# Designing a nanobody against a DUF1488 domain-containing protein

The target is a DUF1488 domain-containing protein from Gammaproteobacteria.

Target sequence: MDIDFTSDYVVNDNDVTFFAIVDNQTVACIVSKAALLELTNPDDEDEAETLFLDHQYKFEEIAEGMIRNHQAVDGEVHITSTELL

Starting nanobody sequence: QVQLVESGGGLVQAGGSLRLSCAASGNIFKLNIMGWYRQTPGSQRELVATIISYGGRFAGNTNYVDSVKGRFTISGDNAKNTVYLQMSSLKPEDTAVYYCNLVDLALGVPDEYDYWGQGTQVTVSS

Backbone model:
């Protein structure tokens, strides 16, 4: 299973979404704002985009692990605070 | 099928501004890349700018060819499935036919589909 991350991301109201190419198929990796806060533990003032970009490799590692464990459903992986505990 | 409708081209003096619009309609995938290309006679079509869209939201990161950085801005309107190219500080060298492009990317399968507008002429006079 070959997994490569693109440099693209989208900031939505409640998440940040980034993208992986998994065996020539696109998988959306969706990080909830709750997971952003939990995993980065910021001084409450930072925007979701900043938190994501500052810790991008961490989220890519988590997404890769979830993809390899067959946790992608309909081409999506959801990184939430509850699923990381 | 996806259809792309371009507007906003025309004649403008050097140093002026134009705003191109591209409205997409039809069955567009959740994940797509929209952009602008331009072409002069006798040359290949050149990338100008692209922006990715997911779930009806346009990305914060955008891509530009070096010759337009700082002068052109690509943006999207989530509610209208529309991308814009704001062109400022226009030069005669920017004279071209500008084409809107949409690439639909399927999730979890290797399918992608490529769509083009018919083009809009931008002419920058000295």
């Amino acid at each position: 299973m070959d997994i490569d991350f693109t440099s693209d991301y989208v900031v939505n109201d409640n998440d940040v979404t980034f993208f992986a190419i998994v065996d020539n198929q696109t998988v959306a990796c969706i990080v909830s704002k709750a997971a952003l806060l939990e995993l980065t533990n910021p001084d409450d003032e930072d925007e979701a985009e900043t938190l994501f970009l500052d810790h991008q490799y961490k989220f890519e590692e988590i997404a890769e692990g979830m993809i390899r464990n067959h946790q992608a459903v309909d081409g999506e992986v959801h990184i939430t605070s509850t699923e990381l505990l | 099928q996806v259809q792309l409708v371009e507007s906003g081209g025309g004649l403008v003096q050097a140093g002026g501004s134009l705003r191109l619009s591209c409205a997409a309609s039809g069955n567009i995938f959740k994940l797509n890349i929209m952009g602008w290309y331009r072409q002069t006679p006798g040359s290949q079509r050149e990338l100008v700018a692209t922006i990715i869209s997911y779930g009806g939201r346009f990305a914060g990161n955008t891509n530009y060819v070096d010759s337009v950085k700082g002068r052109f801005t690509i943006s999207g309107d989530n509610a209208k499935n529309t991308v814009y190219l704001q062109m400022s500080s226009l030069k005669p060298e920017d004279t071209a036919v500008y084409y809107c492009n949409l690439v639909d990317l399927a999730l979890g399968v290797p399918d992608e589909y490529d769509y083009w507008g018919q083009g809009t002429q931008v002419t920058v006079s000295s």

Every structure, gain and loss described here was computed rather than measured.

## L31K/G108E

L31K/G108E appeared detrimental to predicted binding. It put charges at the nanobody's Leu31 in CDR1 and Gly108 in CDR3 (numbering is sequential along each chain). Neither this design nor its parent, the starting sequence, could be placed reliably on the target, so contacts could not explain the decline.

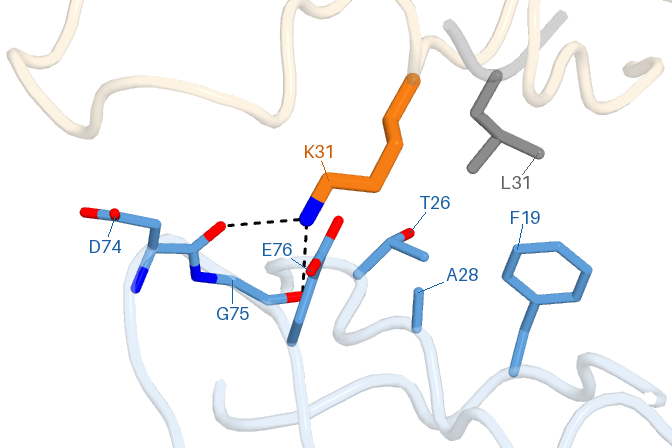
L31K beside target Phe19, Thr26, Ala28 and Glu76, with the old side chain gray, the new one orange and target residues blue. The close-ups each come from a single predicted structure, whose polar contacts are dashed; the description keeps to bonds found in a majority of the models.

## R57Y/D111E

The R57Y/D111E change seemed to help predicted binding, and this design became the parent. A defined binding mode emerged, in which Tyr57 of CDR2 rested against target Asn12 and hydrogen-bonded to target Asp13. Glu111 in CDR3 made no consistent contact. Tyrosine's broad ring and hydroxyl plausibly suited this polar loop, although the two substitutions were not tested separately.

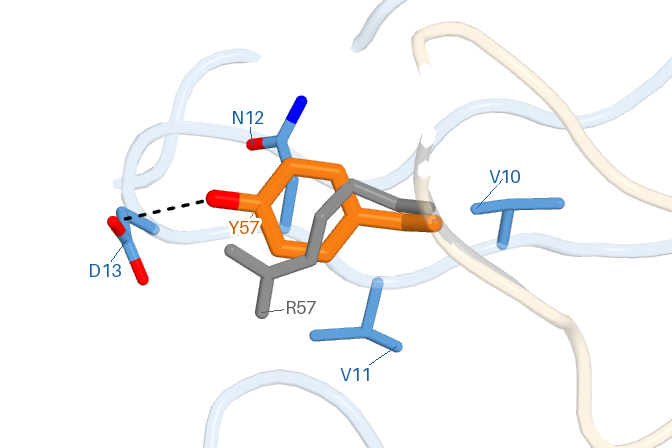
R57Y beside target Val10, Val11, Asn12 and Asp13.

## L105I/V109R

Carrying L105I/V109R, the modelled complex appeared far less stable than the parent's, and its orientation became uncertain. Both positions lie in CDR3, where Leu105 had made no lasting contact and Val109 had only grazed target Gln25. Such sparse contacts did not explain the loss; a changed loop shape was one possibility.

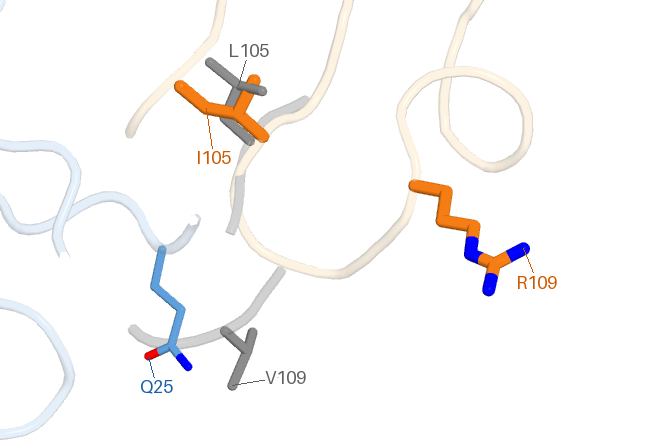
L105I/V109R laid onto the parent's pose, near target Gln25.

## I52L/V109A

Against the parent, I52L/V109A was predicted to bind much more weakly, with no dependable placement. Ile52 in CDR2 had nestled against target Asp8 and Phe19. Leucine is equally large but branches farther from the backbone, which may have spoiled the fit. Alanine also shortened the nanobody's Val109, near target Gln25, so either substitution could have been responsible.

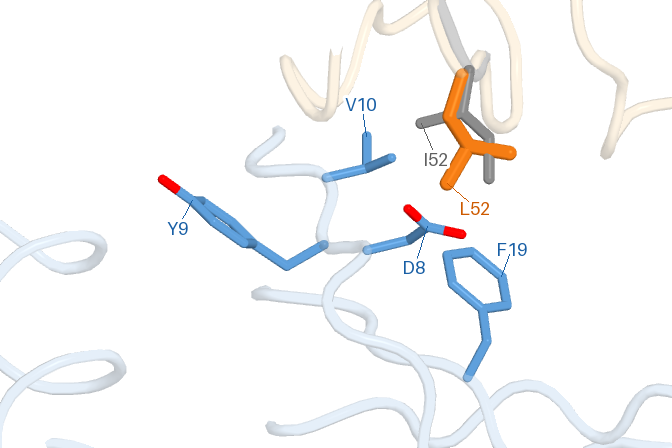
I52L laid onto the parent's pose, near target Asp8, Tyr9, Val10 and Phe19.

## K30E/I52V

K30E/I52V appeared highly detrimental to predicted binding, leaving the complex ill-defined. Lys30 in CDR1 had formed a salt bridge with target Glu76, and glutamate would turn that attraction into repulsion. This seemed a likelier cause than trimming one methyl group from the nanobody's Ile52, which had lain against target Asp8 and Phe19.

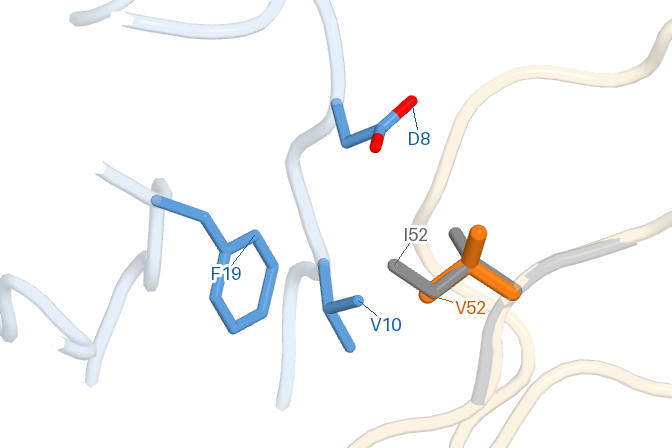
I52V laid onto the parent's pose, near target Asp8, Val10 and Phe19.

## A59V/V109E

The A59V/V109E change seemed to hurt predicted binding badly, and no clear binding mode remained. Ala59 in CDR2 had brushed target Tyr9 and Val10, and Val109 in CDR3 had brushed target Gln25. Valine may have crowded the first site, or glutamate may have been unwelcome on so acidic a target.

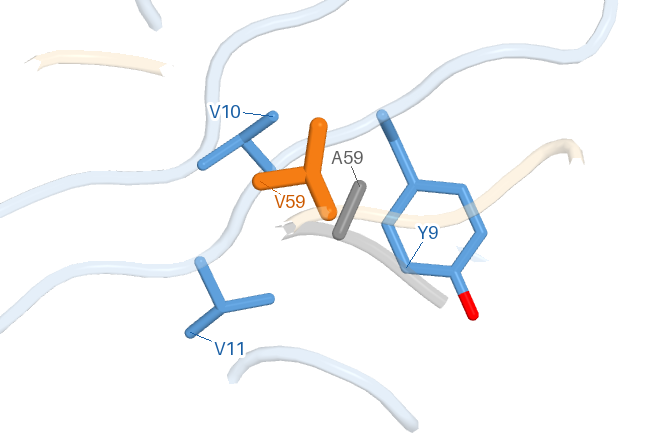
A59V laid onto the parent's pose, near target Tyr9, Val10 and Val11.

## A59Y/L107Y

With A59Y/L107Y, the modelled complex appeared much less stable than the parent's and could not be oriented reliably. Leu107 in CDR3 had fitted against target Thr26, Ala28 and Gly75, while the nanobody's Ala59 had skimmed target Tyr9 and Val10. A rigid aromatic ring may have been the wrong shape for either site.

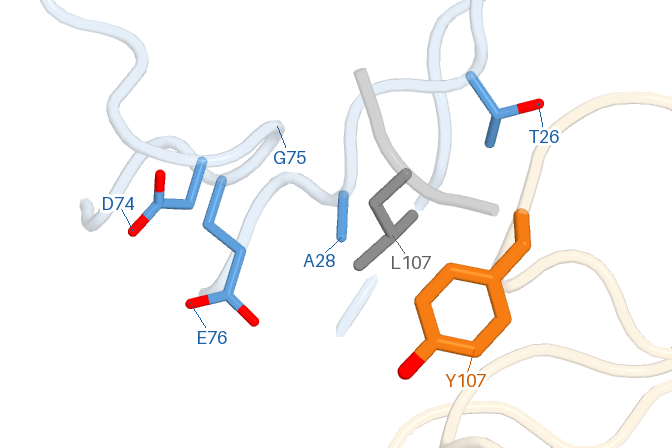
L107Y laid onto the parent's pose, near target Thr26, Ala28 and Glu76.

## Y54H/Y57I

Y54H/Y57I was far weaker than the parent in predicted binding, and its placement was unresolved. Tyr54 in CDR2 had covered target Val10, Thr17, Phe19 and Ala28 while hydrogen-bonding to target Glu76. Histidine is shorter and more polar, and isoleucine could not reproduce the bond from Tyr57 to target Asp13. The design probably weakened two anchors at once.

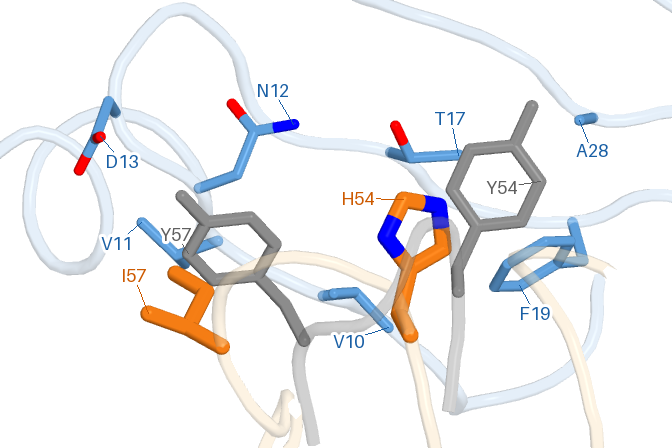
Y54H/Y57I laid onto the parent's pose, near target Val10, Asn12, Asp13, Thr17 and Phe19.

## I52M/Y54M

I52M/Y54M appeared very damaging to predicted binding, with no settled arrangement on the target. The nanobody's Ile52 and Tyr54 had both leaned on target Phe19. Methionine kept these positions hydrophobic, but it is flexible and has no hydroxyl for target Glu76, suggesting that this patch needed more than hydrophobicity.

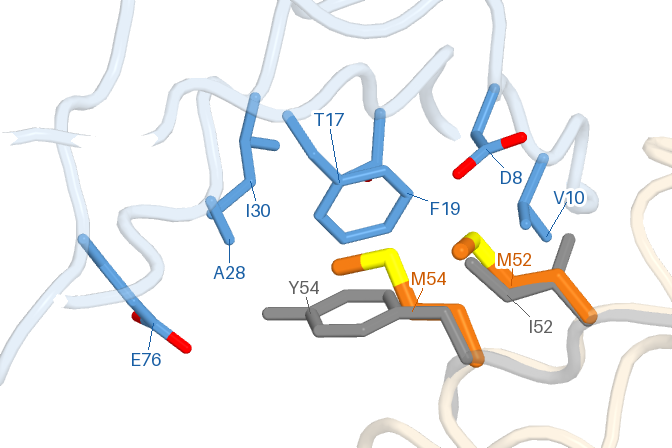
I52M/Y54M laid onto the parent's pose, near target Asp8, Val10, Phe19 and Glu76.

## I52H/A106T

The I52H/A106T change seemed to do great harm to predicted binding, and the binding mode again became uncertain. Histidine brought a flat, polar ring to where the nanobody's Ile52 had met target Asp8 and Phe19. Threonine added a branch at Ala106 in CDR3, which had lightly touched target Thr26. Either could have disturbed the fit.

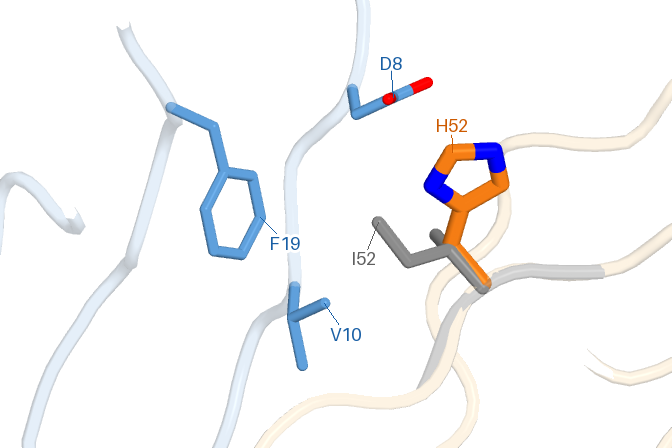
I52H laid onto the parent's pose, near target Asp8, Val10 and Phe19.

## L107I/V109L

Bearing L107I/V109L, the modelled complex appeared far less stable than the parent's and lacked a trustworthy orientation. Both CDR3 substitutions were conservative, yet isoleucine might not reach across target Thr26, Ala28 and Gly75 as Leu107 had. This was also another loss involving the nanobody's Val109, hinting that it mattered more than its faint contact with target Gln25 implied.

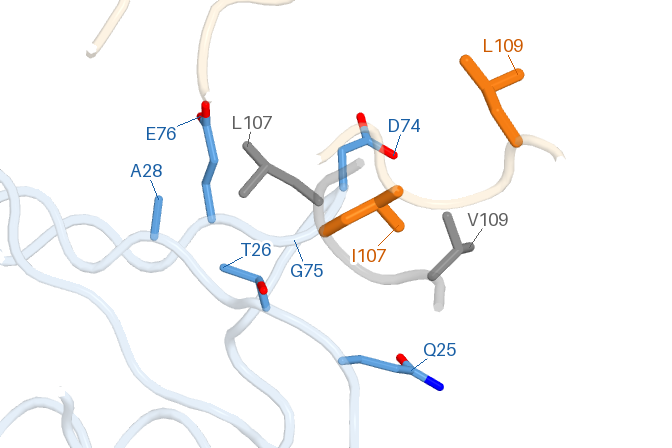
L107I/V109L laid onto the parent's pose, near target Gln25, Thr26, Ala28 and Gly75.

## N32Q/A106P

Compared with the parent, N32Q/A106P was predicted to bind more strongly, and both substitutions were carried forward. Neither asparagine nor glutamine at CDR1 position 32 engaged the target consistently, and Pro106 gave up alanine's slight contact with target Thr26. Contacts therefore did not account for the gain. Proline restricts the backbone and may have steadied CDR3, but its effect was not isolated.

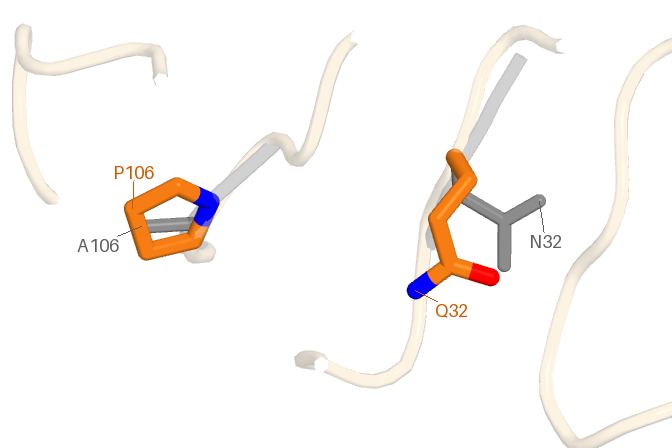
N32Q/A106P, with no target residue close enough to be drawn.

## G108Y/P110K

G108Y/P110K appeared strongly detrimental to predicted binding. In CDR3, Tyr108 kept glycine's backbone hydrogen bond with the backbone of target Thr26 and added contacts with target Val27 and Gly75. Lys110 lay against target Gln25, as proline had. The contacts thus gave no reason for the loss. Glycine and proline have unusual backbone preferences, so replacing them may have strained or loosened the loop.

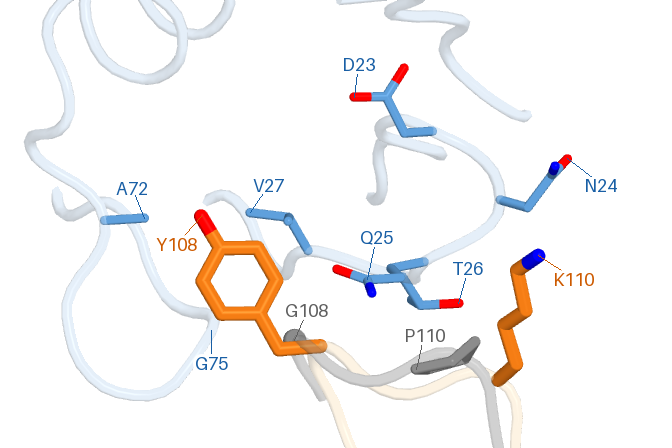
G108Y/P110K beside target Gln25, Thr26, Val27 and Gly75.

## L31Y/L107I

The L31Y/L107I change seemed to hurt predicted binding severely. The nanobody's Tyr31 retained leucine's contacts with target Phe19 and Thr26 and added a hydrogen bond to target Asp8. Its Ile107, however, lost target Thr26 and Ala28, keeping only Gly75 and Glu76.

Elsewhere, the nanobody's Tyr57 lost its bond to target Asp13, and Ile52 gained contact with target Val10. Framework Asn61 stopped hydrogen-bonding to target Asp8, instead resting against it and bonding to the backbone of target Tyr9. The new contacts apparently could not repay those lost.

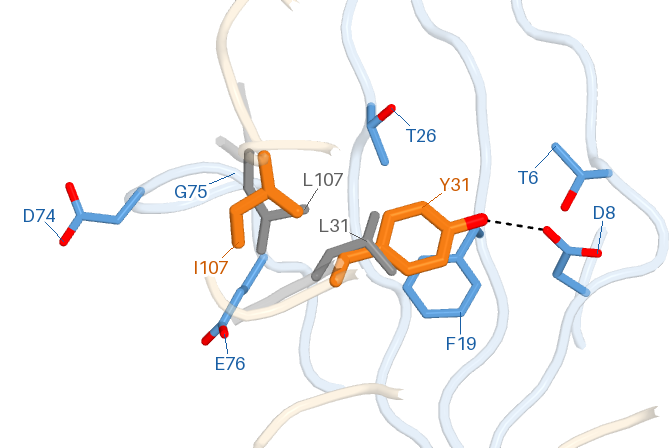
L31Y/L107I beside target Asp8, Phe19, Thr26, Gly75 and Glu76.

## I52R/Y54L

With I52R/Y54L in place, the modelled complex appeared much less stable than the parent's, with no convincing placement. Arginine might have paired with target Asp8, which the nanobody's Ile52 had touched, but any such benefit was evidently insufficient. Leucine removed both the ring and the hydroxyl of Tyr54, probably sacrificing coverage around target Phe19 along with the bond to target Glu76.

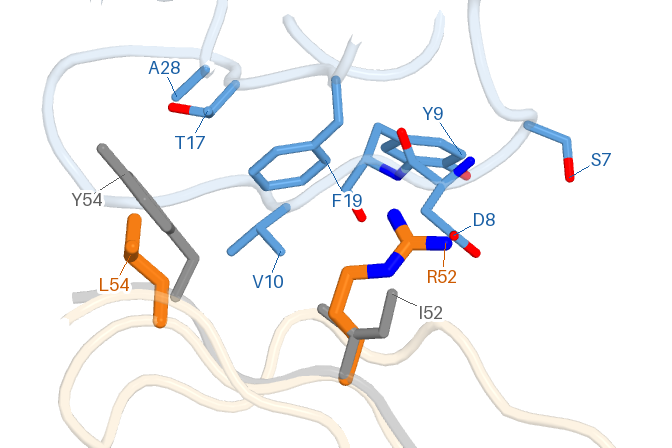
I52R/Y54L laid onto the parent's pose, near target Asp8, Val10, Thr17 and Phe19.

## I52V/L105I

Relative to the parent, I52V/L105I was stronger in predicted binding, and it became the new parent. The nanobody's Val52 preserved isoleucine's contact with target Asp8, while Ile105 just reached target Thr26, where leucine had made no regular contact. These small differences did not fully explain the gain.

Each substitution had appeared earlier in a much poorer design. That cast suspicion on their former partners, K30E and V109R, although the parent had also changed since then.

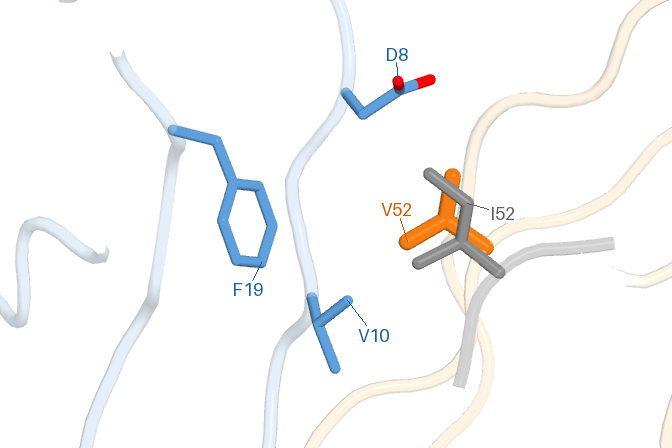
I52V beside target Asp8, Val10 and Phe19.

## V52D/Y54L

V52D/Y54L appeared highly unfavorable for predicted binding, and the complex lost its defined arrangement. Aspartate put a negative charge where the nanobody's Val52 had met target Asp8, inviting repulsion. Leucine again stripped position 54 of the ring that covered target Val10, Thr17, Phe19 and Ala28 and the hydroxyl that reached target Glu76. Both may have contributed.

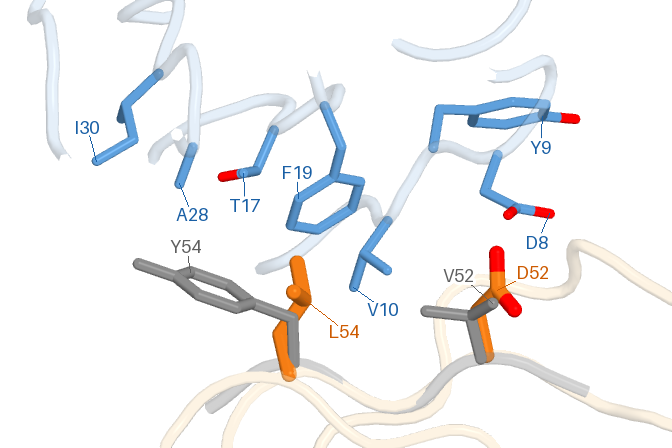
V52D/Y54L laid onto the parent's pose, near target Asp8, Val10, Phe19 and Ala28.

## L31V/Y57H

The L31V/Y57H change seemed to hurt predicted binding, and the parent was retained. The nanobody's Val31 still touched target Phe19 but no longer Thr26, and its His57 only skirted target Val10 and Asn12, without tyrosine's bond to Asp13. Both replacements were probably too short.

The nanobody's Val52 gained contact with target Val10, and its Ala59 formed a backbone hydrogen bond with target Val11. Its Asn61 settled against target Asp8 but lost a bond to the backbone of target Ser7. These adjustments did not make up the difference.

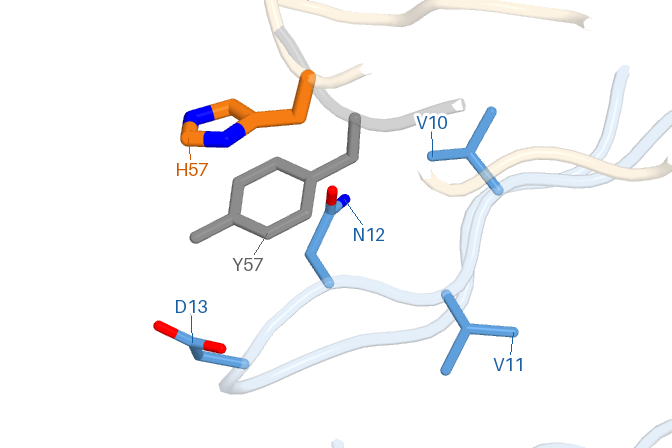
Y57H beside target Val10, Val11, Asn12 and Asp13.

## The final design

The best design combined R57Y/D111E, N32Q/A106P and I52V/L105I. It was predicted to bind far better than the starting nanobody and had a confidently modelled interface.

Final sequence: QVQLVESGGGLVQAGGSLRLSCAASGNIFKLQIMGWYRQTPGSQRELVATIVSYGGYFAGNTNYVDSVKGRFTISGDNAKNTVYLQMSSLKPEDTAVYYCNLVDIPLGVPEEYDYWGQGTQVTVSS

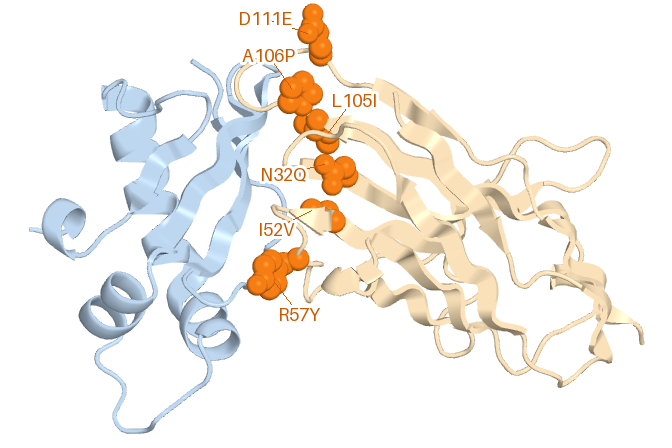
The whole final complex, with the target pale blue, the nanobody pale orange and side chains that differ from the start as orange spheres.

## What this target wants from a binder

Because substitutions came in pairs, preferences at single positions remain inferences. In CDR2, the predictions favored tyrosine at 54, covering target Val10, Thr17, Phe19 and Ala28 and bonding to Glu76, and tyrosine at 57, reaching target Asn12 and Asp13. Position 52 suited a hydrophobic, beta-branched side chain, valine or isoleucine, against target Asp8. Framework Asn61 supplied hydrogen bonds to target Asp8 and the backbone of Ser7 and Tyr9.

In CDR1, the predictions favored a positive Lys30 opposite target Glu76 and Leu31 against target Phe19 and Thr26. In CDR3, they favored Leu107 over target Thr26, Ala28 and Gly75, Gly108 paired with the backbone of target Thr26, and Pro110 against target Gln25. Ile105 and Pro106 accompanied gains with little or no direct contact.

The predictions argued against placing acids opposite target Asp8 or Glu76, replacing either CDR2 tyrosine, enlarging the nanobody's Ala59, or altering its stretch from Leu107 to Pro110, including the lightly engaged Val109. They favored keeping these anchors and the loop shapes that present them over simply adding contacts.